# Designing a nanobody against a Rhizobium Imm8 protein

The target is an Imm8 family immunity protein from Rhizobium, or possibly one domain of it. The site is a helix with hydrophobic and charged side chains, plus a neighbouring strand and nearby loop residues.

Target sequence: MKAKVTKIRPLNFSFDGYTPENVSHFYFPAEALIGPEDNDGAEIFSFEVSSPSWFAENQLDRPRFARHWIFMDCYDEIALKALIVETVETVESIEGECWEDIATKLSRFMFWEFEDYQPYNP

Starting nanobody: QVQLVESGGGLVQSGDSLRLSCTASGRISSGMVMGWYRQAPGKRRELVADILREDWTKYADSVKGRFTISRDNTKDTVYLQMNSLKPEDTAVYYCNARNLIRGLDYWGKGTQVTVSS

In silico complex, binder last:
């Protein structure tokens, strides 16, 4: 099955006309809306974007995993979007997969809103 | 391997329009960034426009409002519509395609655009 990325957006601003004050030292949280190509529905995949310099200064006061994190030395909006799209294309290539299989693979890169979801069964 | 072939360059007068095309000889995925760069004599190659898909584009400030990049994935082709051309737009225009995950970077051989006053 094929998946599509319908939107990629930062949480705190709009990409339109945006450039960080320091293109080599920045951070923002963001999300991608991704779903089956033949369906209008999309699910939320969340991630963090920063330069390595920002991460070192703000996140490395102790050892940690950098889960759901995208690093760029210099801010580049179109490269960020391309990485997301190319990642989706890479995980969708396996024949016989359903959407949940693709979403589970994407959760290795971004926080899937339904990651580890256990529906309630009374 | 991907080979990029540009076409549509030429000699035009100031104020004219010109359309460049770049066709790939190999498969171009929808996740690859395609773009146009230009290099005038004695100057560094500079970005003109990048496109990932129709509404995800980037333009150099010097061409905003005059140039429009588009792509047709069914033909593995990217276009640059150049309106209101100026002598300052005179350069060799190069097509570029990039795959960020694989670290692949492809360049065309370029097409000359010359704008006379």

Every structure and outcome here is a computed prediction, with no binding measurement behind it. Numbering is sequential along each chain, not an antibody scheme. Each mutant is built on and compared with the baseline, the best nanobody so far.

## The CDRs along the target helix

The first mutant is G31R/L100I. In CDR1, the G31 backbone hydrogen-bonds to target E89; in CDR3, L100 rests on target A79 and A82, with a backbone hydrogen bond to E86. The pair is superior by the score and becomes the baseline. I100 keeps those contacts and adds packing with target L83 and E86. R31 lies against target V85 and E89, hydrogen-bonds to the A3 backbone and forms a salt bridge with E92. Binder R98 also pairs with target D76, while binder S30 loses a hydrogen bond. Fuller coverage of the helix probably helps, though neither edit is isolated.

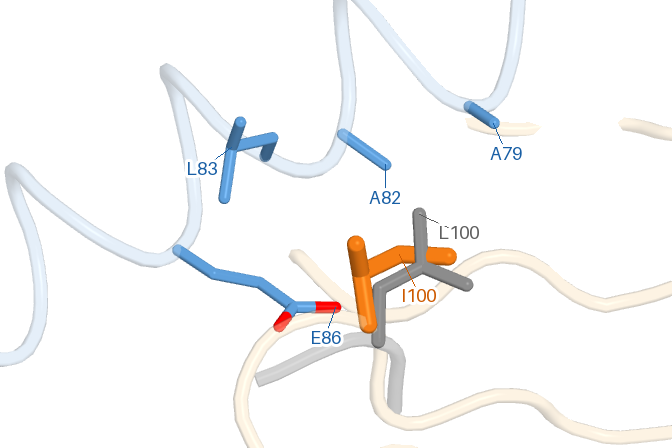
L100I beside target A79, A82, L83 and E86, with the old side chain gray, the new one orange and target residues blue. In every panel, a dashed line is a polar contact in that particular model; a bond that most other predictions lack is treated as absent in the text.

L52F/W56Y changes CDR2, where L52 touches target K81 and A82, and W56 covers target I8, K81 and V85. The predicted loss is large. No reliable pose emerges, perhaps because this patch depends on side-chain shape as well as hydrophobicity.

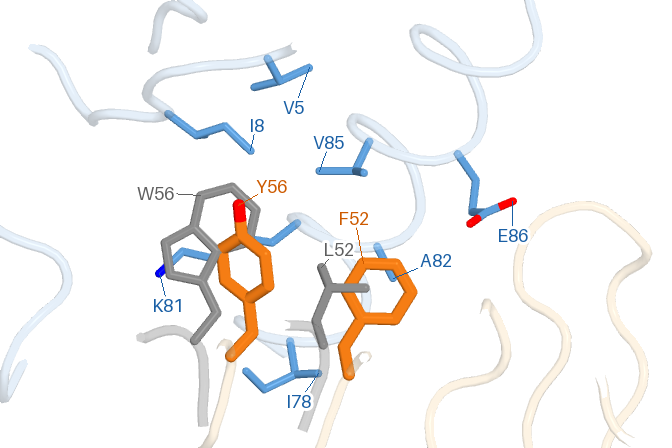
W56Y and L52F near target I8, K81, A82 and V85.

T57I/N99R replaces residues that only graze target I78 and E86, respectively. This is a predicted gain, and both edits carry forward. I57 remains marginal, while R99 lies against target E86 and forms a salt bridge with E89. The added contact suggests R99 contributes, but I57 may too.

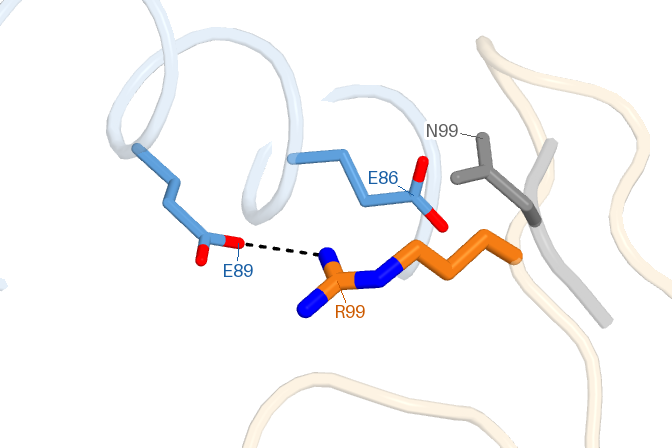
N99R with target E86 and E89.

In L52R/I100F, both original residues touch target A82, with L52 also reaching target K81 and I100 spanning target A79, L83 and E86. The mutant is far inferior by the score. It cannot be placed confidently; charge or extra bulk may disrupt the close packing around target A82.

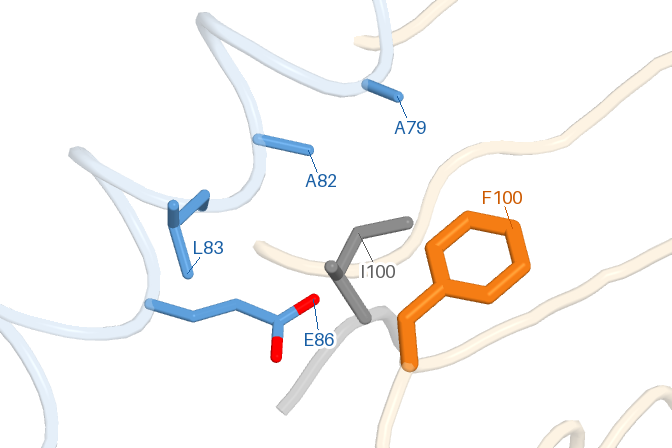
I100F overlaid on the baseline pose, with target A79, A82, L83 and E86.

## CDR3 and its surroundings

R98M/R102L removes two arginines that brush target E86, with R98 now only loosely contacting target D76 as well. A large predicted loss follows. There is no dependable pose to explain it, though R98 may matter more than its light contact suggests.

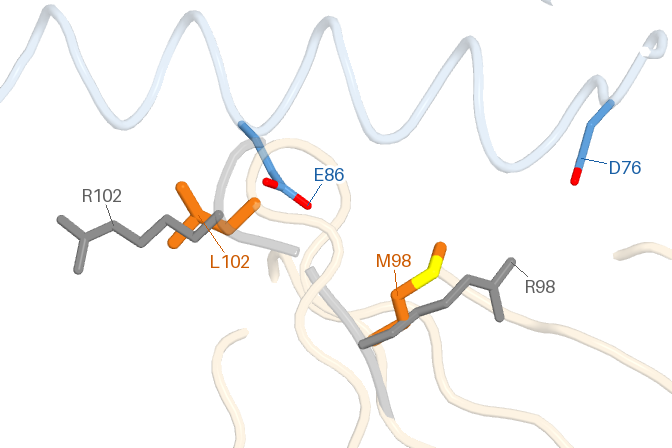
R98M and R102L overlaid on the baseline pose, with target D76 and E86.

L52E/R102L repeats the edit near target E86 and changes the leucine lying on target K81 and A82. By the score it is far inferior. Its placement is uncertain, but a carboxylate is plausibly a poor substitute for nonpolar packing.

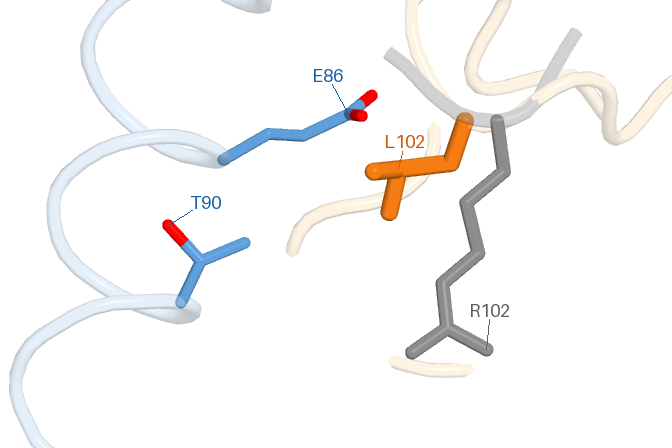
R102L overlaid on the baseline pose, with target E86 and T90.

S29H/I100R alters a serine that now just skims target E89 and the isoleucine seated among target A79, A82, L83 and E86. The result is a large predicted loss. No convincing complex forms, and I suspect the charge introduced into that mostly nonpolar seat.

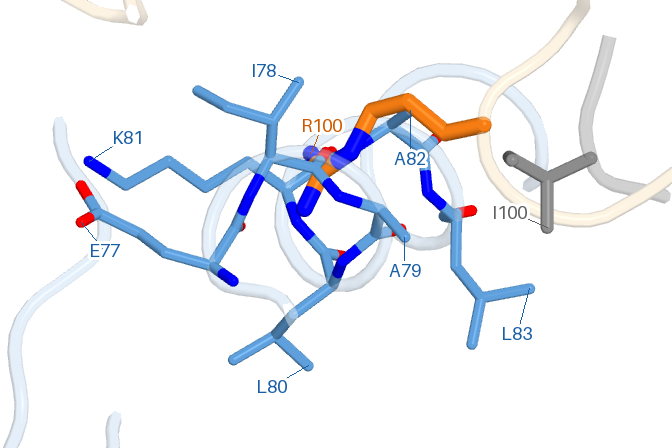
I100R overlaid on the baseline pose, near target A79, A82 and L83.

Next is E54Y/R102E: E54 has no stable target contact, and R102 hardly reaches target E86. This mutant is superior by the score and takes over as baseline. Y54 still has no steady partner, and E102 sits near the like-charged target E86, normally unfavourable. Binder R98 regains its salt bridge with target D76, which may help, but the edited residues' own contacts do not explain the gain.

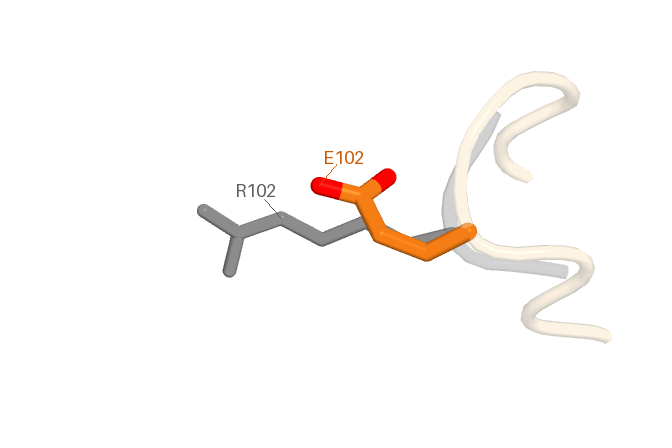
R102E, with no target residue close enough to draw.

R99F/I101Y edits the arginine contacting target E86 and E89, and the isoleucine covering target L83, E86 and T87. It gives a predicted loss. F99 retains packing but loses the salt bridge, while Y101 keeps the old contacts and adds target T90. One or both rings may fit less well despite that extra reach.

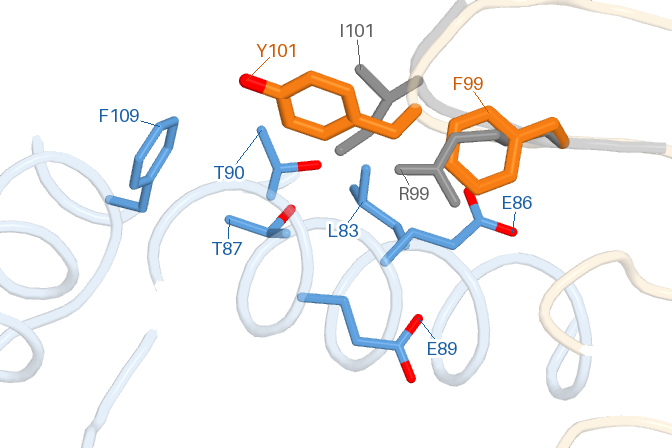
I101Y and R99F near target L83, E86, T87, E89 and T90.

I100R now appears alone, at the position touching target A79, A82, L83 and E86. It is far inferior by the score. This edit suffices to leave the pose unresolved, probably because a long, charged side chain cannot settle against the alanines and leucine.

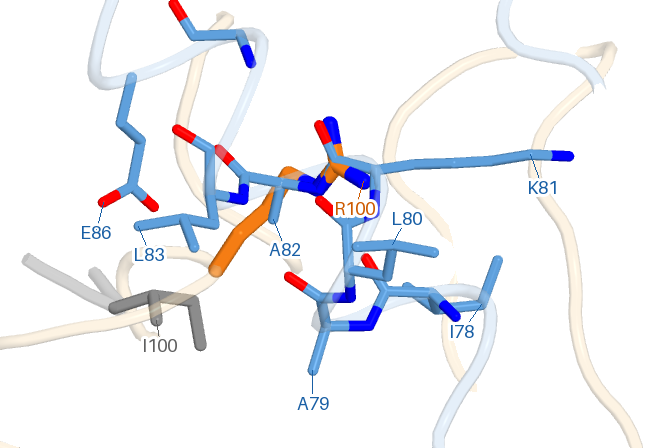
I100R overlaid on the baseline pose, near target A79, A82, L83 and E86.

I57F/I100F puts rings at that same position and at the one grazing target I78. The predicted loss is large. F57 stays peripheral, and F100 keeps its backbone hydrogen bond to target E86 but stops packing against it. Binder K58, R98 and I101 lose contacts with target I78, D76 and L83, respectively, although binder S29 regains a hydrogen bond. The ring at 100 may be pushing its neighbours away.

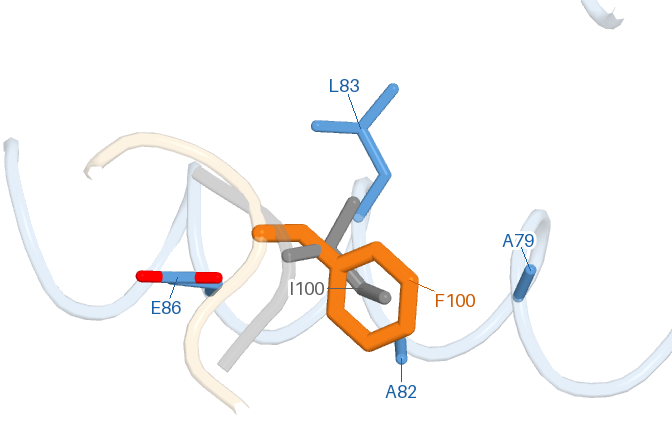
I100F with target A79, A82, L83 and E86.

## Around target E89

R99T shortens the residue that lies on target E86 and pairs with E89. The score is essentially unchanged, so the baseline keeps R99. T99 still packs against target E86, but the salt bridges to target E89 and, from binder R98, to target D76 disappear. Neither seems essential here.

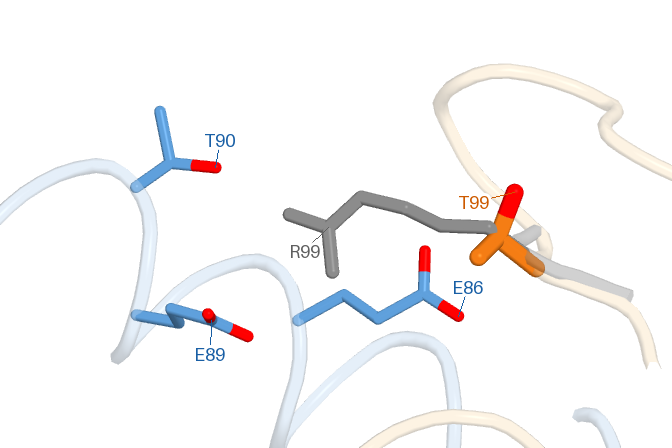
R99T with target E86, E89 and T90.

S29F changes the CDR1 serine at the fringe of target E89. It brings a predicted gain and joins the baseline. F29 makes no persistent target contact, and binder R31 loses its contacts with target V85 and E92, so the interface offers no clear explanation.

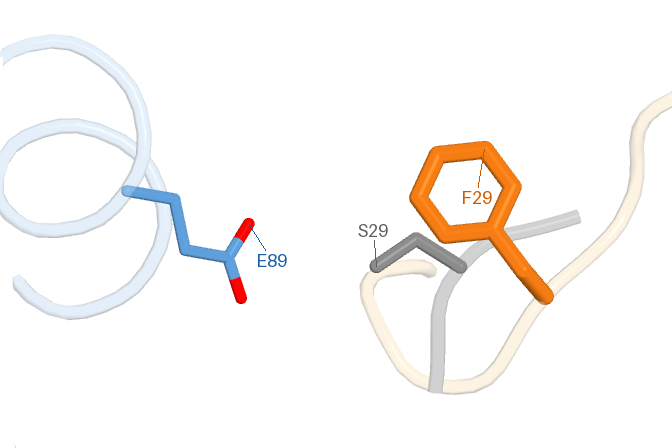
S29F with target E89.

## CDR2 and CDR3 across strand and helix

L52I/R99S changes the leucine on target K81 and A82 and the arginine on target E86 and E89. The mutant is inferior by the score. I52 keeps the same partners, and S99 hydrogen-bonds to target E86. Binder R53 moves from target V5 to V85 and E89, binder Y54 picks up the target V5 backbone, and binder W56 loses target V85. This CDR2 rearrangement may be the cost.

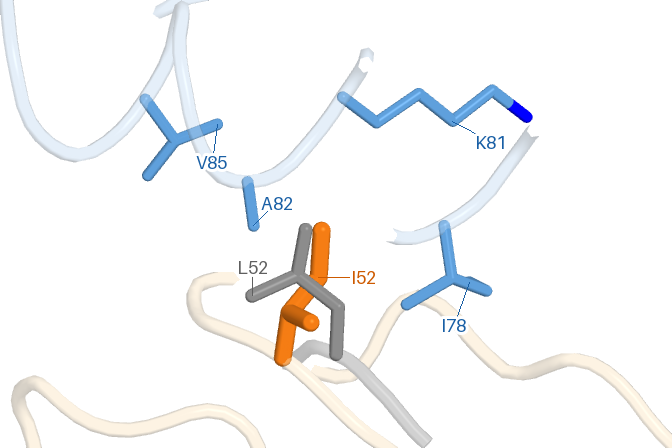
L52I with target I78, K81, A82 and V85.

In W56A/I101L, the original tryptophan spans target V5, I8, K81 and V85, and the isoleucine covers target L83, E86 and T87. A large predicted loss results. No trustworthy pose remains, plausibly because alanine cannot bridge strand and helix, though L101 may contribute.

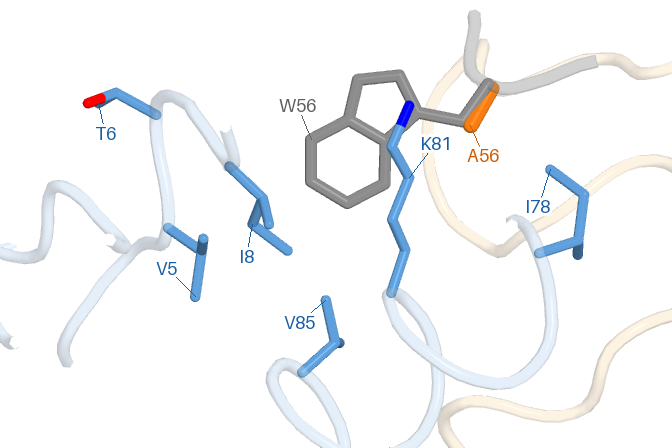
W56A overlaid on the baseline pose, near target V5, I8, K81 and V85.

R98I/I101V replaces the salt-bridge partner of target D76 and trims the side chain on target L83, E86 and T87. By the score, this is far inferior. The bridge is gone, V101 holds only target E86, and CDR2 loses some packing. Reduced hydrophobic coverage is a likely contributor.

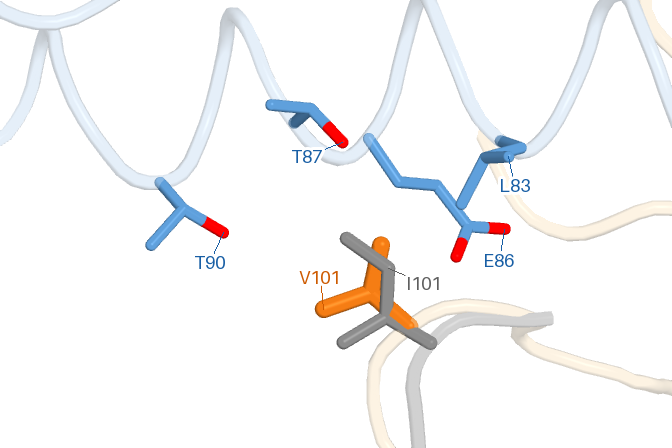
I101V with target L83, E86, T87 and T90.

W56F/I57T shrinks the ring on target V5, I8, K81 and V85 and reverts the residue brushing target I78. The outcome is a predicted loss. F56 gains target T6 but loses K81, T57 has no steady contact, and binder V33 leaves target I78. The smaller ring probably spans strand and helix less well.

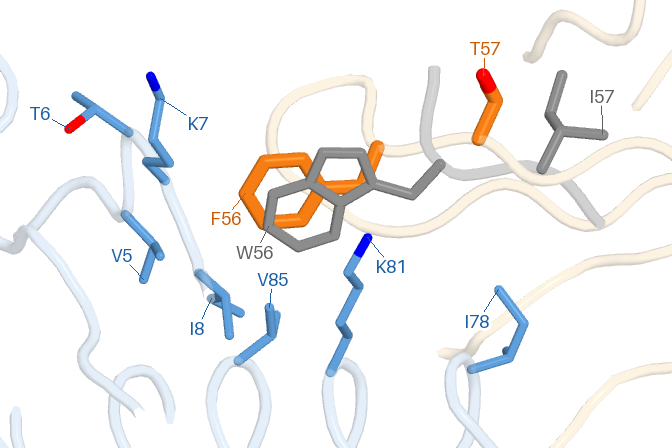
W56F and I57T near target V5, T6, I8, I78, K81 and V85.

R99A/I101R removes the arginine on target E86 and E89 and introduces one over target L83, E86 and T87. It is far inferior by the score. A99 scarcely contacts the target, R101 keeps the isoleucine's partners, and contacts shift in CDR1 and CDR2. Since threonine is tolerated at 99, charge beside target L83 is a reasonable suspect, as is the packing lost with alanine.

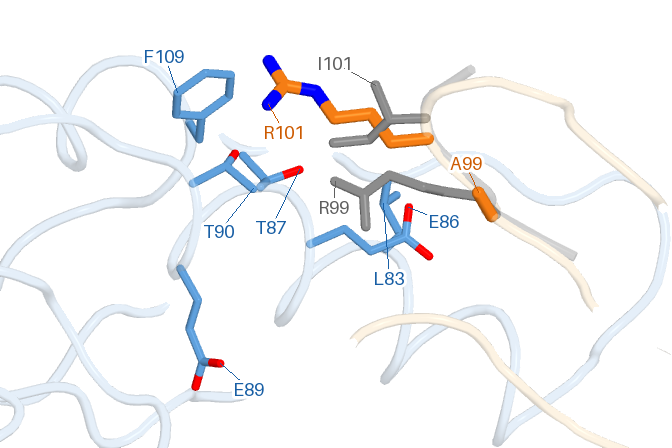
I101R and R99A near target L83, E86, T87 and E89.

I57L/R98P edits the light contact with target I78 and the salt bridge to target D76. The predicted loss is large. The nanobody has no confident placement, possibly because proline distorts the base of CDR3.

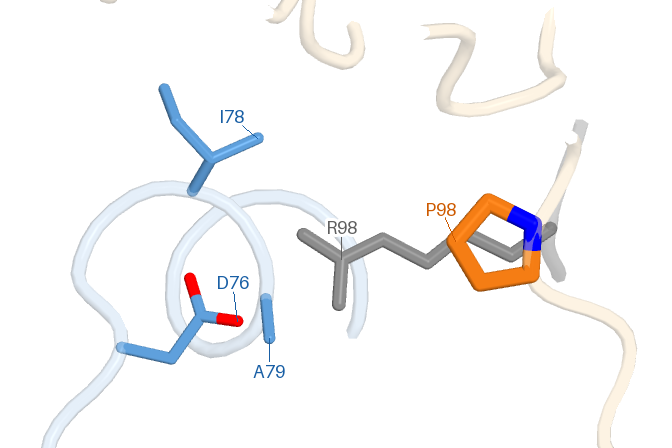
R98P overlaid on the baseline pose, with target D76, I78 and A79.

## The whole interface

The best design carries S29F/G31R/E54Y/T57I/N99R/L100I/R102E. It is far superior to the start by the score, and its interface is predicted with moderate confidence.

Final nanobody: QVQLVESGGGLVQSGDSLRLSCTASGRIFSRMVMGWYRQAPGKRRELVADILRYDWIKYADSVKGRFTISRDNTKDTVYLQMNSLKPEDTAVYYCNARRIIEGLDYWGKGTQVTVSS

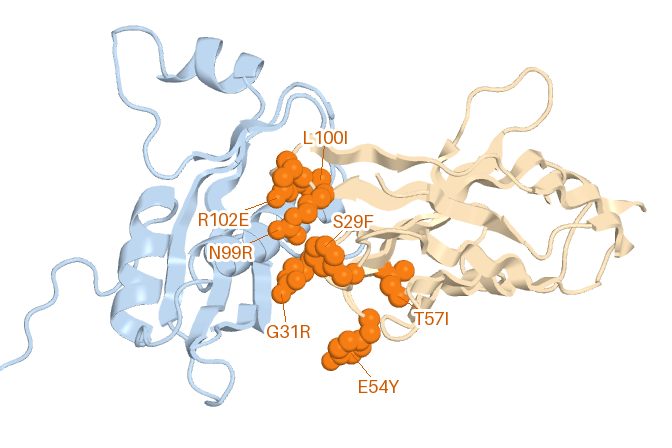
The final complex, with the target pale blue, the binder pale orange and side chains changed from the start as orange spheres.

The predictions favour isoleucine at binder positions 100 and 101, covering target A79, A82, L83 and T87 while both backbones hydrogen-bond to target E86. In CDR2, they favour leucine at 52 against the helix and tryptophan at 56 linking helix to strand. Around this hydrophobic centre, binder R31 and R99 pair with target E89, and binder R98 with target D76, although threonine serves about as well at 99. Binder F29 and the Y54/E102 pair are favoured for unclear reasons.

The clearest thing to avoid is arginine at 100. Paired edits also argue, less directly, against rings at 100 or 101, charge or extra bulk at 52, smaller residues at 56, shortening or charging 101, and replacing R98.